# Designing a minibinder against an Rrf2 family regulator

The target was a bacterial Rrf2 family transcriptional regulator.

Target sequence: MGLSSRVKYALLALLELASHPASAPPLTIGEITGRQAIPDRYLEQILTSLRRGGIVQSQRGSRGGYTLAREAWQVTLLEIVVLVDGDRKETESNETPTIERDIVREIWEQASGQAQAVLGRYTLQNLVQKRDARKQKNPMYYI

Starting binder: MSSREEALRRLLSRRLVALYVAYLAELEKQGQRDEVIQVVANQRMQIAYYAGIDFTEEDFERLLKRLKKMSFEEIIEAYLEFVEEAKRRARQ

All structures and binding outcomes here were computed, and none was checked by experiment.

## Step 1: A7V

Relative to the starting binder, A7V made the predicted interaction with the target stronger. Ala7, in the binder's first helix, had made no consistent contact, whereas valine reached the target's Val82 and Leu83. Its extra methyl groups probably filled a gap beside this hydrophobic patch. The binder's Arg10 and Tyr20 also gained hydrogen bonds to the target. This variant became the working design.

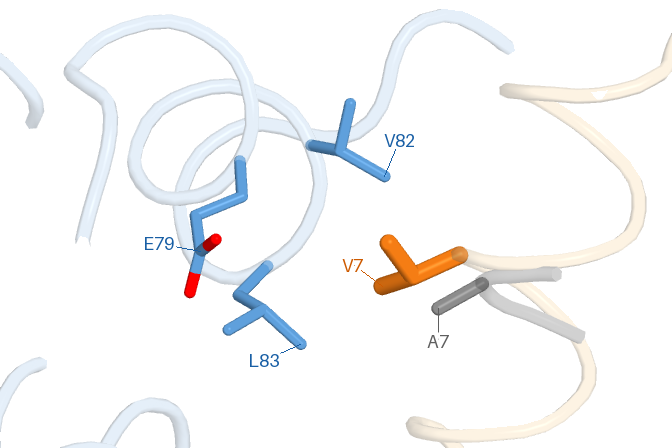
A7V near the target's Glu79, Val82 and Leu83, with the old side chain gray, the new one orange and target residues blue. Here and below, any dashes link polar atoms that lie close in one sampled model; the text follows the consensus of the predictions, so the two can differ.

## Step 2: R10E

When the binder took on R10E, its predicted engagement with the target was preserved. Glutamate still lay against the target's Val82, but gave up arginine's salt bridge to Asp87 and hydrogen bond to Gln116. The binder's Arg15 picked up a bond to Gln116, which may have compensated. The working design kept Arg10.

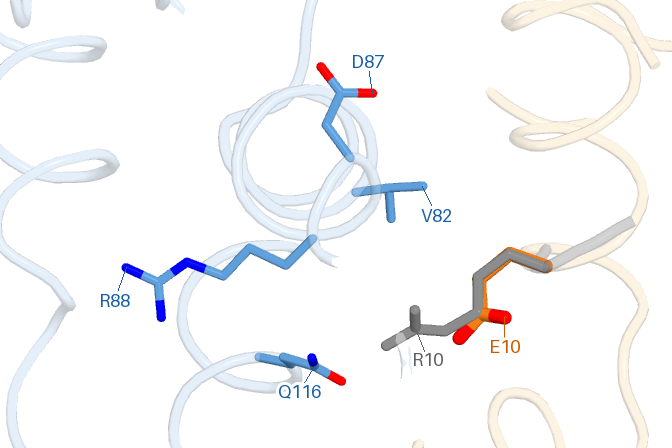
R10E with the target's Val82, Asp87, Arg88 and Gln116.

## Step 3: Q46L

Judged against the working design, the Q46L variant's modelled hold was neither firmer nor looser. Gln46, in the binder's third helix, had both touched and hydrogen-bonded to the target's Thr76 and Glu79. Leucine, similar in size but nonpolar, kept only the close fit, suggesting that filling this space could make up for the bonds. The substitution was not retained.

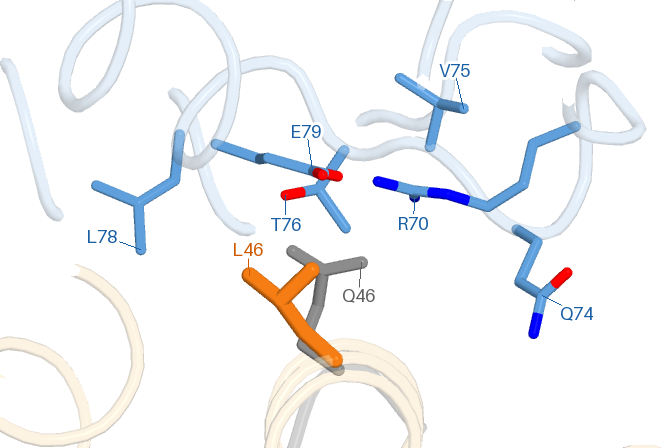
Q46L among target residues including Thr76, Leu78 and Glu79.

## Step 4: M45Y

M45Y made the predicted interaction much weaker. Met45, in the third helix, had rested against the target's Trp73 and Gln74. With tyrosine, the complex could not be modelled reliably, so there were no new contacts to interpret. A rigid ring may not have fitted where flexible methionine did. The working design kept Met45.

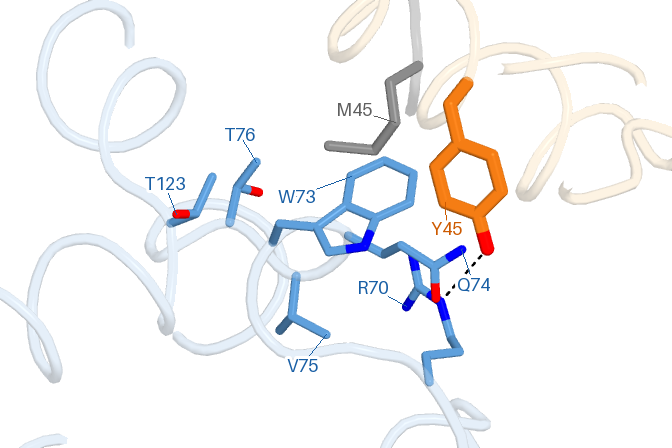
M45Y near target residues including Trp73, Gln74 and Thr76.

## Step 5: Y20F

With Y20F, engagement was expected to stay about the same. Tyr20, in the binder's second helix, had hydrogen-bonded to the target backbone at Gln116, Ala117 and Gly120. Phenylalanine lost those bonds, but kept the ring against the target's Leu78 and Ala117 and also lay against Gly120. The ring therefore seemed to matter more than the hydroxyl. Tyr20 stayed.

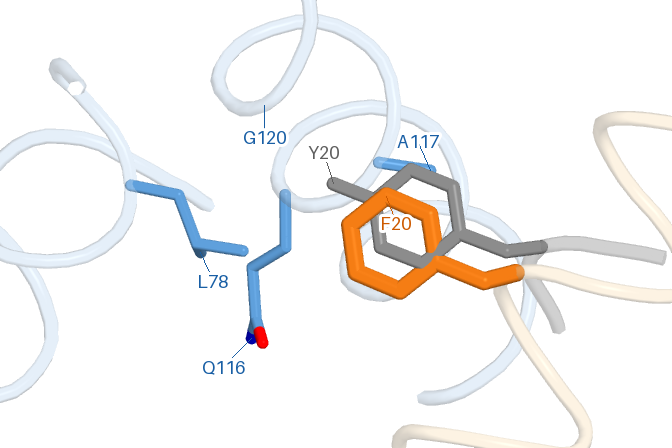
Y20F with the target's Leu78, Gln116, Ala117 and Gly120.

## Step 6: Y23L

The Y23L variant's computed hold was far looser than the working design's. Tyr23, in the second helix, had covered the target's Ala117 and Val118 and hydrogen-bonded to Arg121. Leucine touched Ala117 and Arg121 but lost both Val118 and the bond, probably for lack of reach. The binder's Tyr50 also lost its hydrogen bond to the target's Arg70. The substitution was dropped.

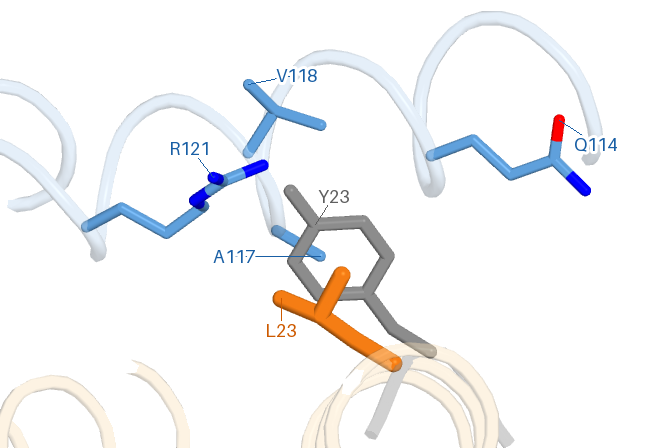
Y23L with the target's Gln114, Ala117, Val118 and Arg121.

## Step 7: L19K

Relative to the working design, L19K greatly weakened the predicted interaction. Leu19, in the second helix, had sat against the target's Gly113, and the lysine variant yielded no trustworthy binding arrangement. Glycine leaves a helix surface open to close approach, so one plausible reading was that a charge could not be accommodated in so snug a spot. Leu19 was retained.

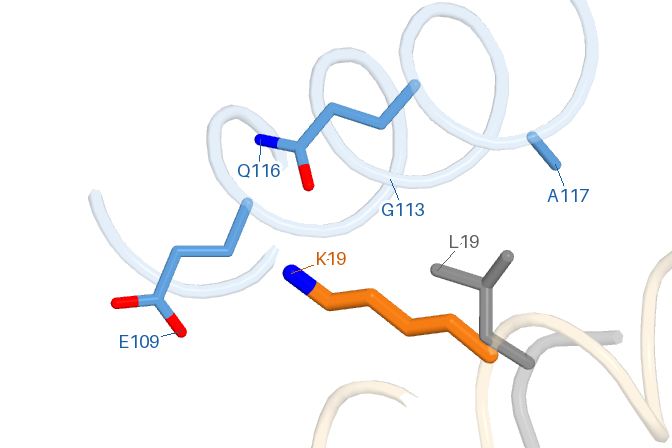
L19K with the target's Glu109, Gly113, Gln116 and Ala117.

## Step 8: E57K

When the binder took on E57K, its predicted engagement was enhanced. Glu57, in the fourth helix, had leaned on the target's Trp73 while lying near the like charge of Glu71. Lysine kept the tryptophan contact and formed no salt bridge, so relief of repulsion was the likeliest explanation. The binder's Gln38 also met the target's Arg121. E57K joined A7V in the working design.

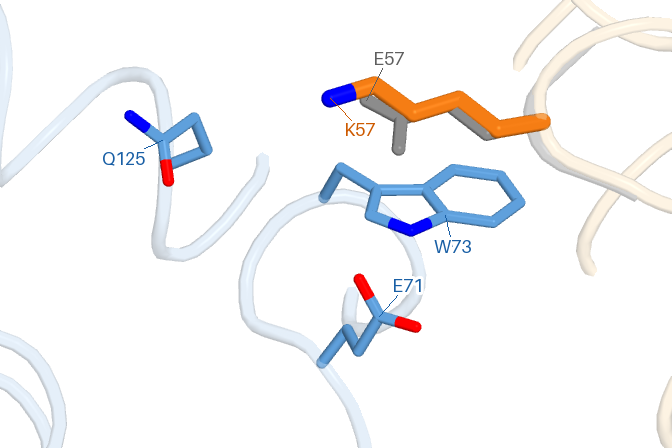
E57K with the target's Glu71, Trp73 and Gln125.

## Step 9: Q46A

Judged against the updated working design, the Q46A variant's modelled hold was looser. Alanine only grazed the target's Thr76 and Glu79, and could not make glutamine's hydrogen bond to Thr76. Since leucine had been tolerated without such a bond, the loss of bulk was the more probable cause. Gln46 stayed.

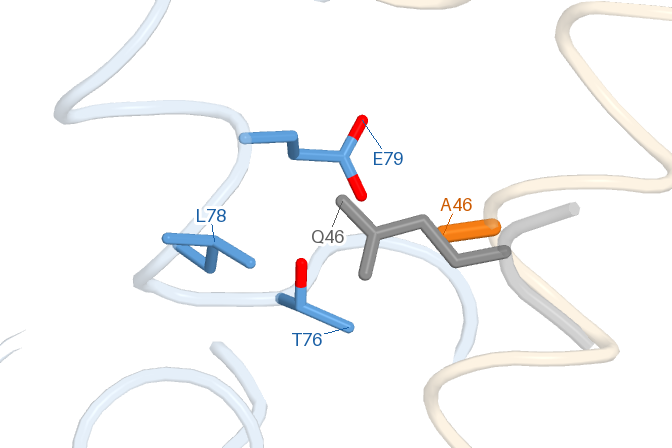
Q46A with the target's Thr76, Leu78 and Glu79.

## Step 10: F72I

F72I made the predicted interaction weaker. Neither side chain at this position, in the binder's fifth helix, touched the target consistently, and the scattered contact changes elsewhere did not explain the result. Phe72 may have supported the binder's own fold, and the working design kept it.

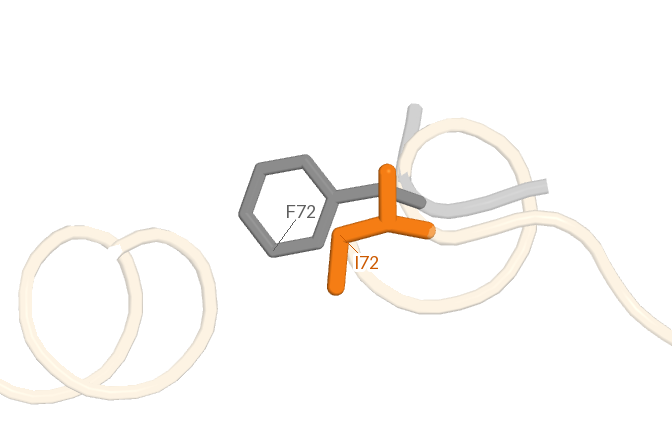
F72I, with no target residue close enough to be drawn.

## Step 11: Y49E

With Y49E, engagement was expected to be impaired. Tyr49, in the third helix, had lain against the target's Arg70. Glutamate stayed in contact and added a salt bridge, but an exposed ion pair competes with water and apparently did not replace the ring's broad surface. The binder's Arg4 also came near Arg70, a like charge. The substitution was set aside.

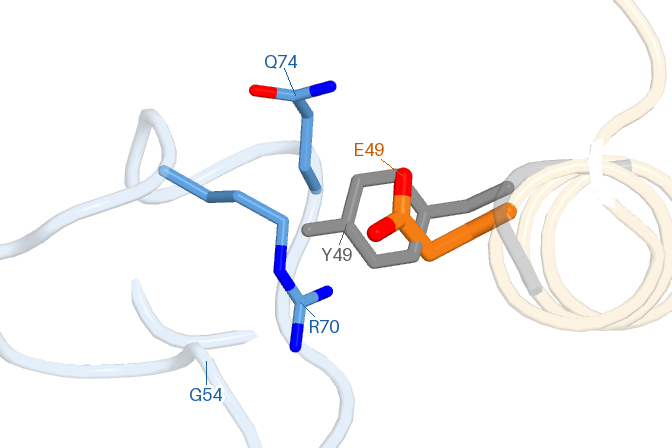
Y49E with the target's Gly54, Arg70 and Gln74.

## Step 12: E6R

The E6R variant's computed hold was firmer than the working design's. Glu6, in the first helix, had made no lasting contact. Arginine reached the target's Gly86 and formed a salt bridge with Asp87, so its length and positive charge appeared to suit this acidic edge.

Other contacts shifted too and may have contributed. The binder's Arg15 paired with the target's Glu109, and Arg4 and Gln46 bonded to the target backbone at Gly53 and Gln74, respectively. The binder's Tyr20 lost its bonds to Gln116 and Gly120. E6R was carried forward.

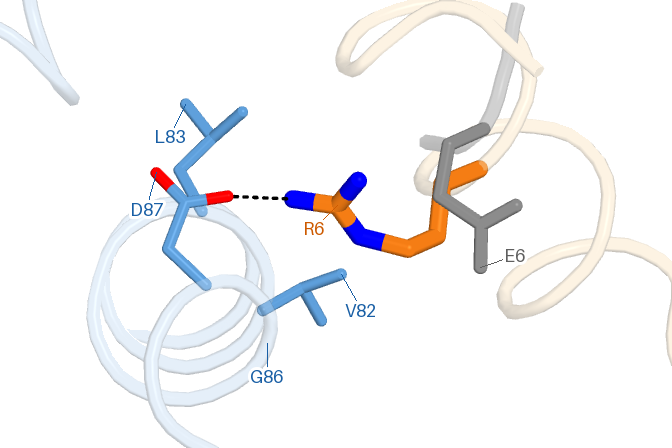
E6R with the target's Val82, Leu83, Gly86 and Asp87.

## Step 13: M45S

Relative to the new working design, M45S made the predicted interaction weaker. Serine hydrogen-bonded to the target's Gln74 but gave up methionine's close fit against Trp73 and Gln74. Together with the tyrosine result, this suggested a site that needed nonpolar bulk in an adaptable shape. Met45 remained.

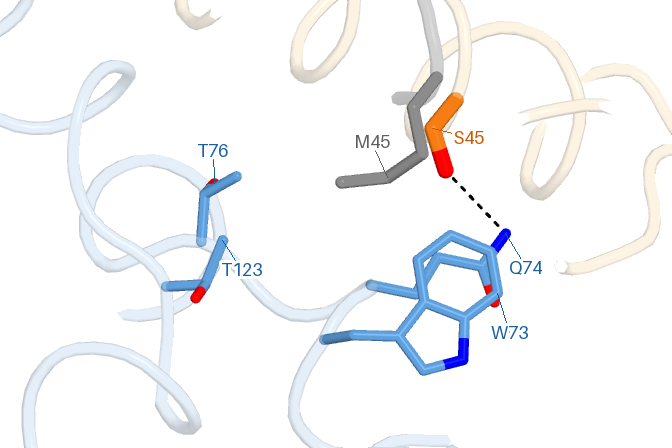
M45S with the target's Trp73, Gln74, Thr76 and Thr123.

## Step 14: Y49F

When the binder took on Y49F, its predicted engagement was preserved. Phenylalanine stayed against the target's Arg70 and also touched Gln74, although the binder's Arg4 lost contact with Gly53. Set beside the glutamate result, this pointed to the aromatic ring as the useful feature at position 49. The working design kept Tyr49.

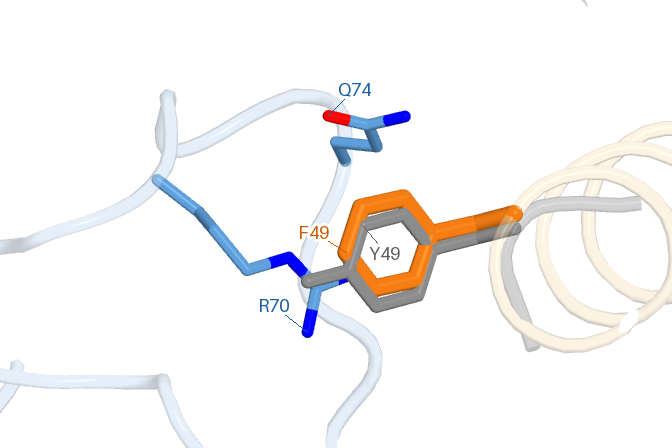
Y49F with the target's Arg70 and Gln74.

## Step 15: Y23L

Y23L, now tried in a working design carrying E57K and E6R, gave a looser modelled hold. Leucine touched only the target's Arg121, leaving tyrosine's contacts with Ala117 and Val118. The binder's Leu16 met Ala117 and its Arg6 paired with the target's Glu90, perhaps explaining why the loss was smaller than in step 6. Val118 contact disappeared both times, supporting the case for a large ring. Tyr23 stayed.

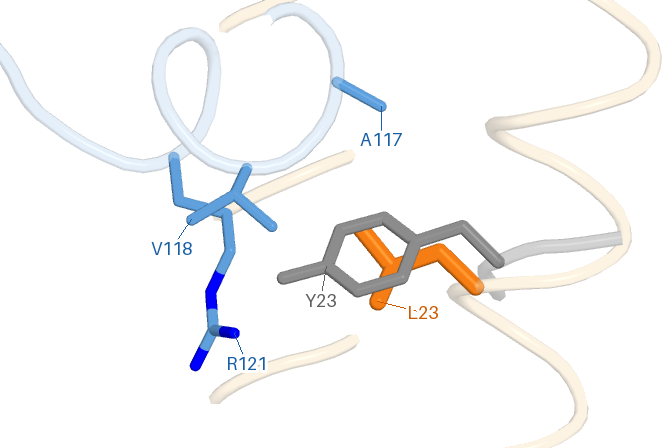
Y23L with the target's Ala117, Val118 and Arg121.

## Step 16: M1S

M1S made the predicted interaction neither stronger nor weaker. Met1, at the binder's N-terminus, had no stable contact, and serine merely brushed the target's Arg52. This position seemed too peripheral to matter, and the substitution was not adopted.

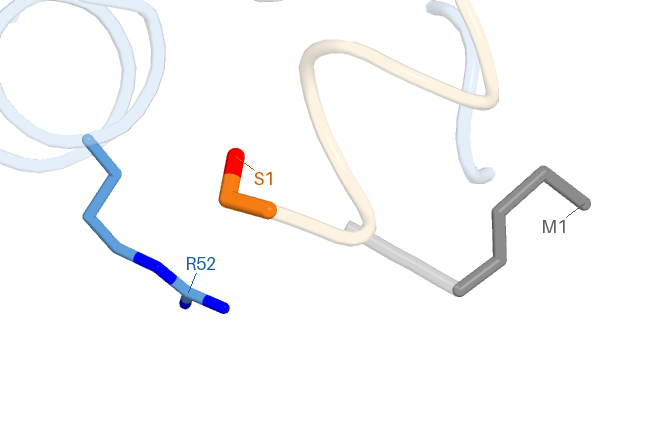
M1S near the target's Arg52, with the old binder laid onto the new pose.

## What the predictions favor

The best design was the one reached in step 12, combining E6R, A7V and E57K. Its interface was modelled with confidence, and it was predicted to bind far better than the starting binder.

Final binder: MSSRERVLRRLLSRRLVALYVAYLAELEKQGQRDEVIQVVANQRMQIAYYAGIDFTKEDFERLLKRLKKMSFEEIIEAYLEFVEEAKRRARQ

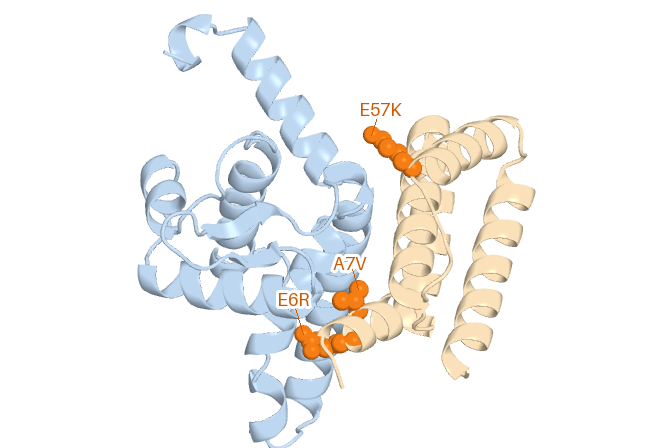
The final complex, with the target pale blue, the binder pale orange and the side chains that differ from the start as orange spheres.

The predictions favored well-fitted side chains across the binder's first three helices. These included valine at position 7 against the target's Val82 and Leu83, leucine at 19 against Gly113, and tyrosine at 23 over Ala117 and Val118. Methionine at 45 suited the target's Trp73, and glutamine or leucine at 46 suited Thr76 and Glu79. Either tyrosine or phenylalanine served at 20, beside the target's Leu78 and Ala117, and at 49, beside Arg70.

Near the target's acidic residues, positive charge was favored at binder positions 6 and 57, with arginine by Asp87 and lysine by Glu71, although position 10 tolerated a reversal. The binder's Glu35, Asn42 and Tyr50 also made polar contacts in the final model, but were never varied.

The changes to avoid were lysine at binder position 19, tyrosine at 45, smaller side chains at 23, 45 or 46, glutamate at 49, and isoleucine at 72, away from the interface. At positions 45 and 49, a new polar bond did not make up for the side chain it replaced, so the predictions favored preserving the close fit first and adding complementary charge around it.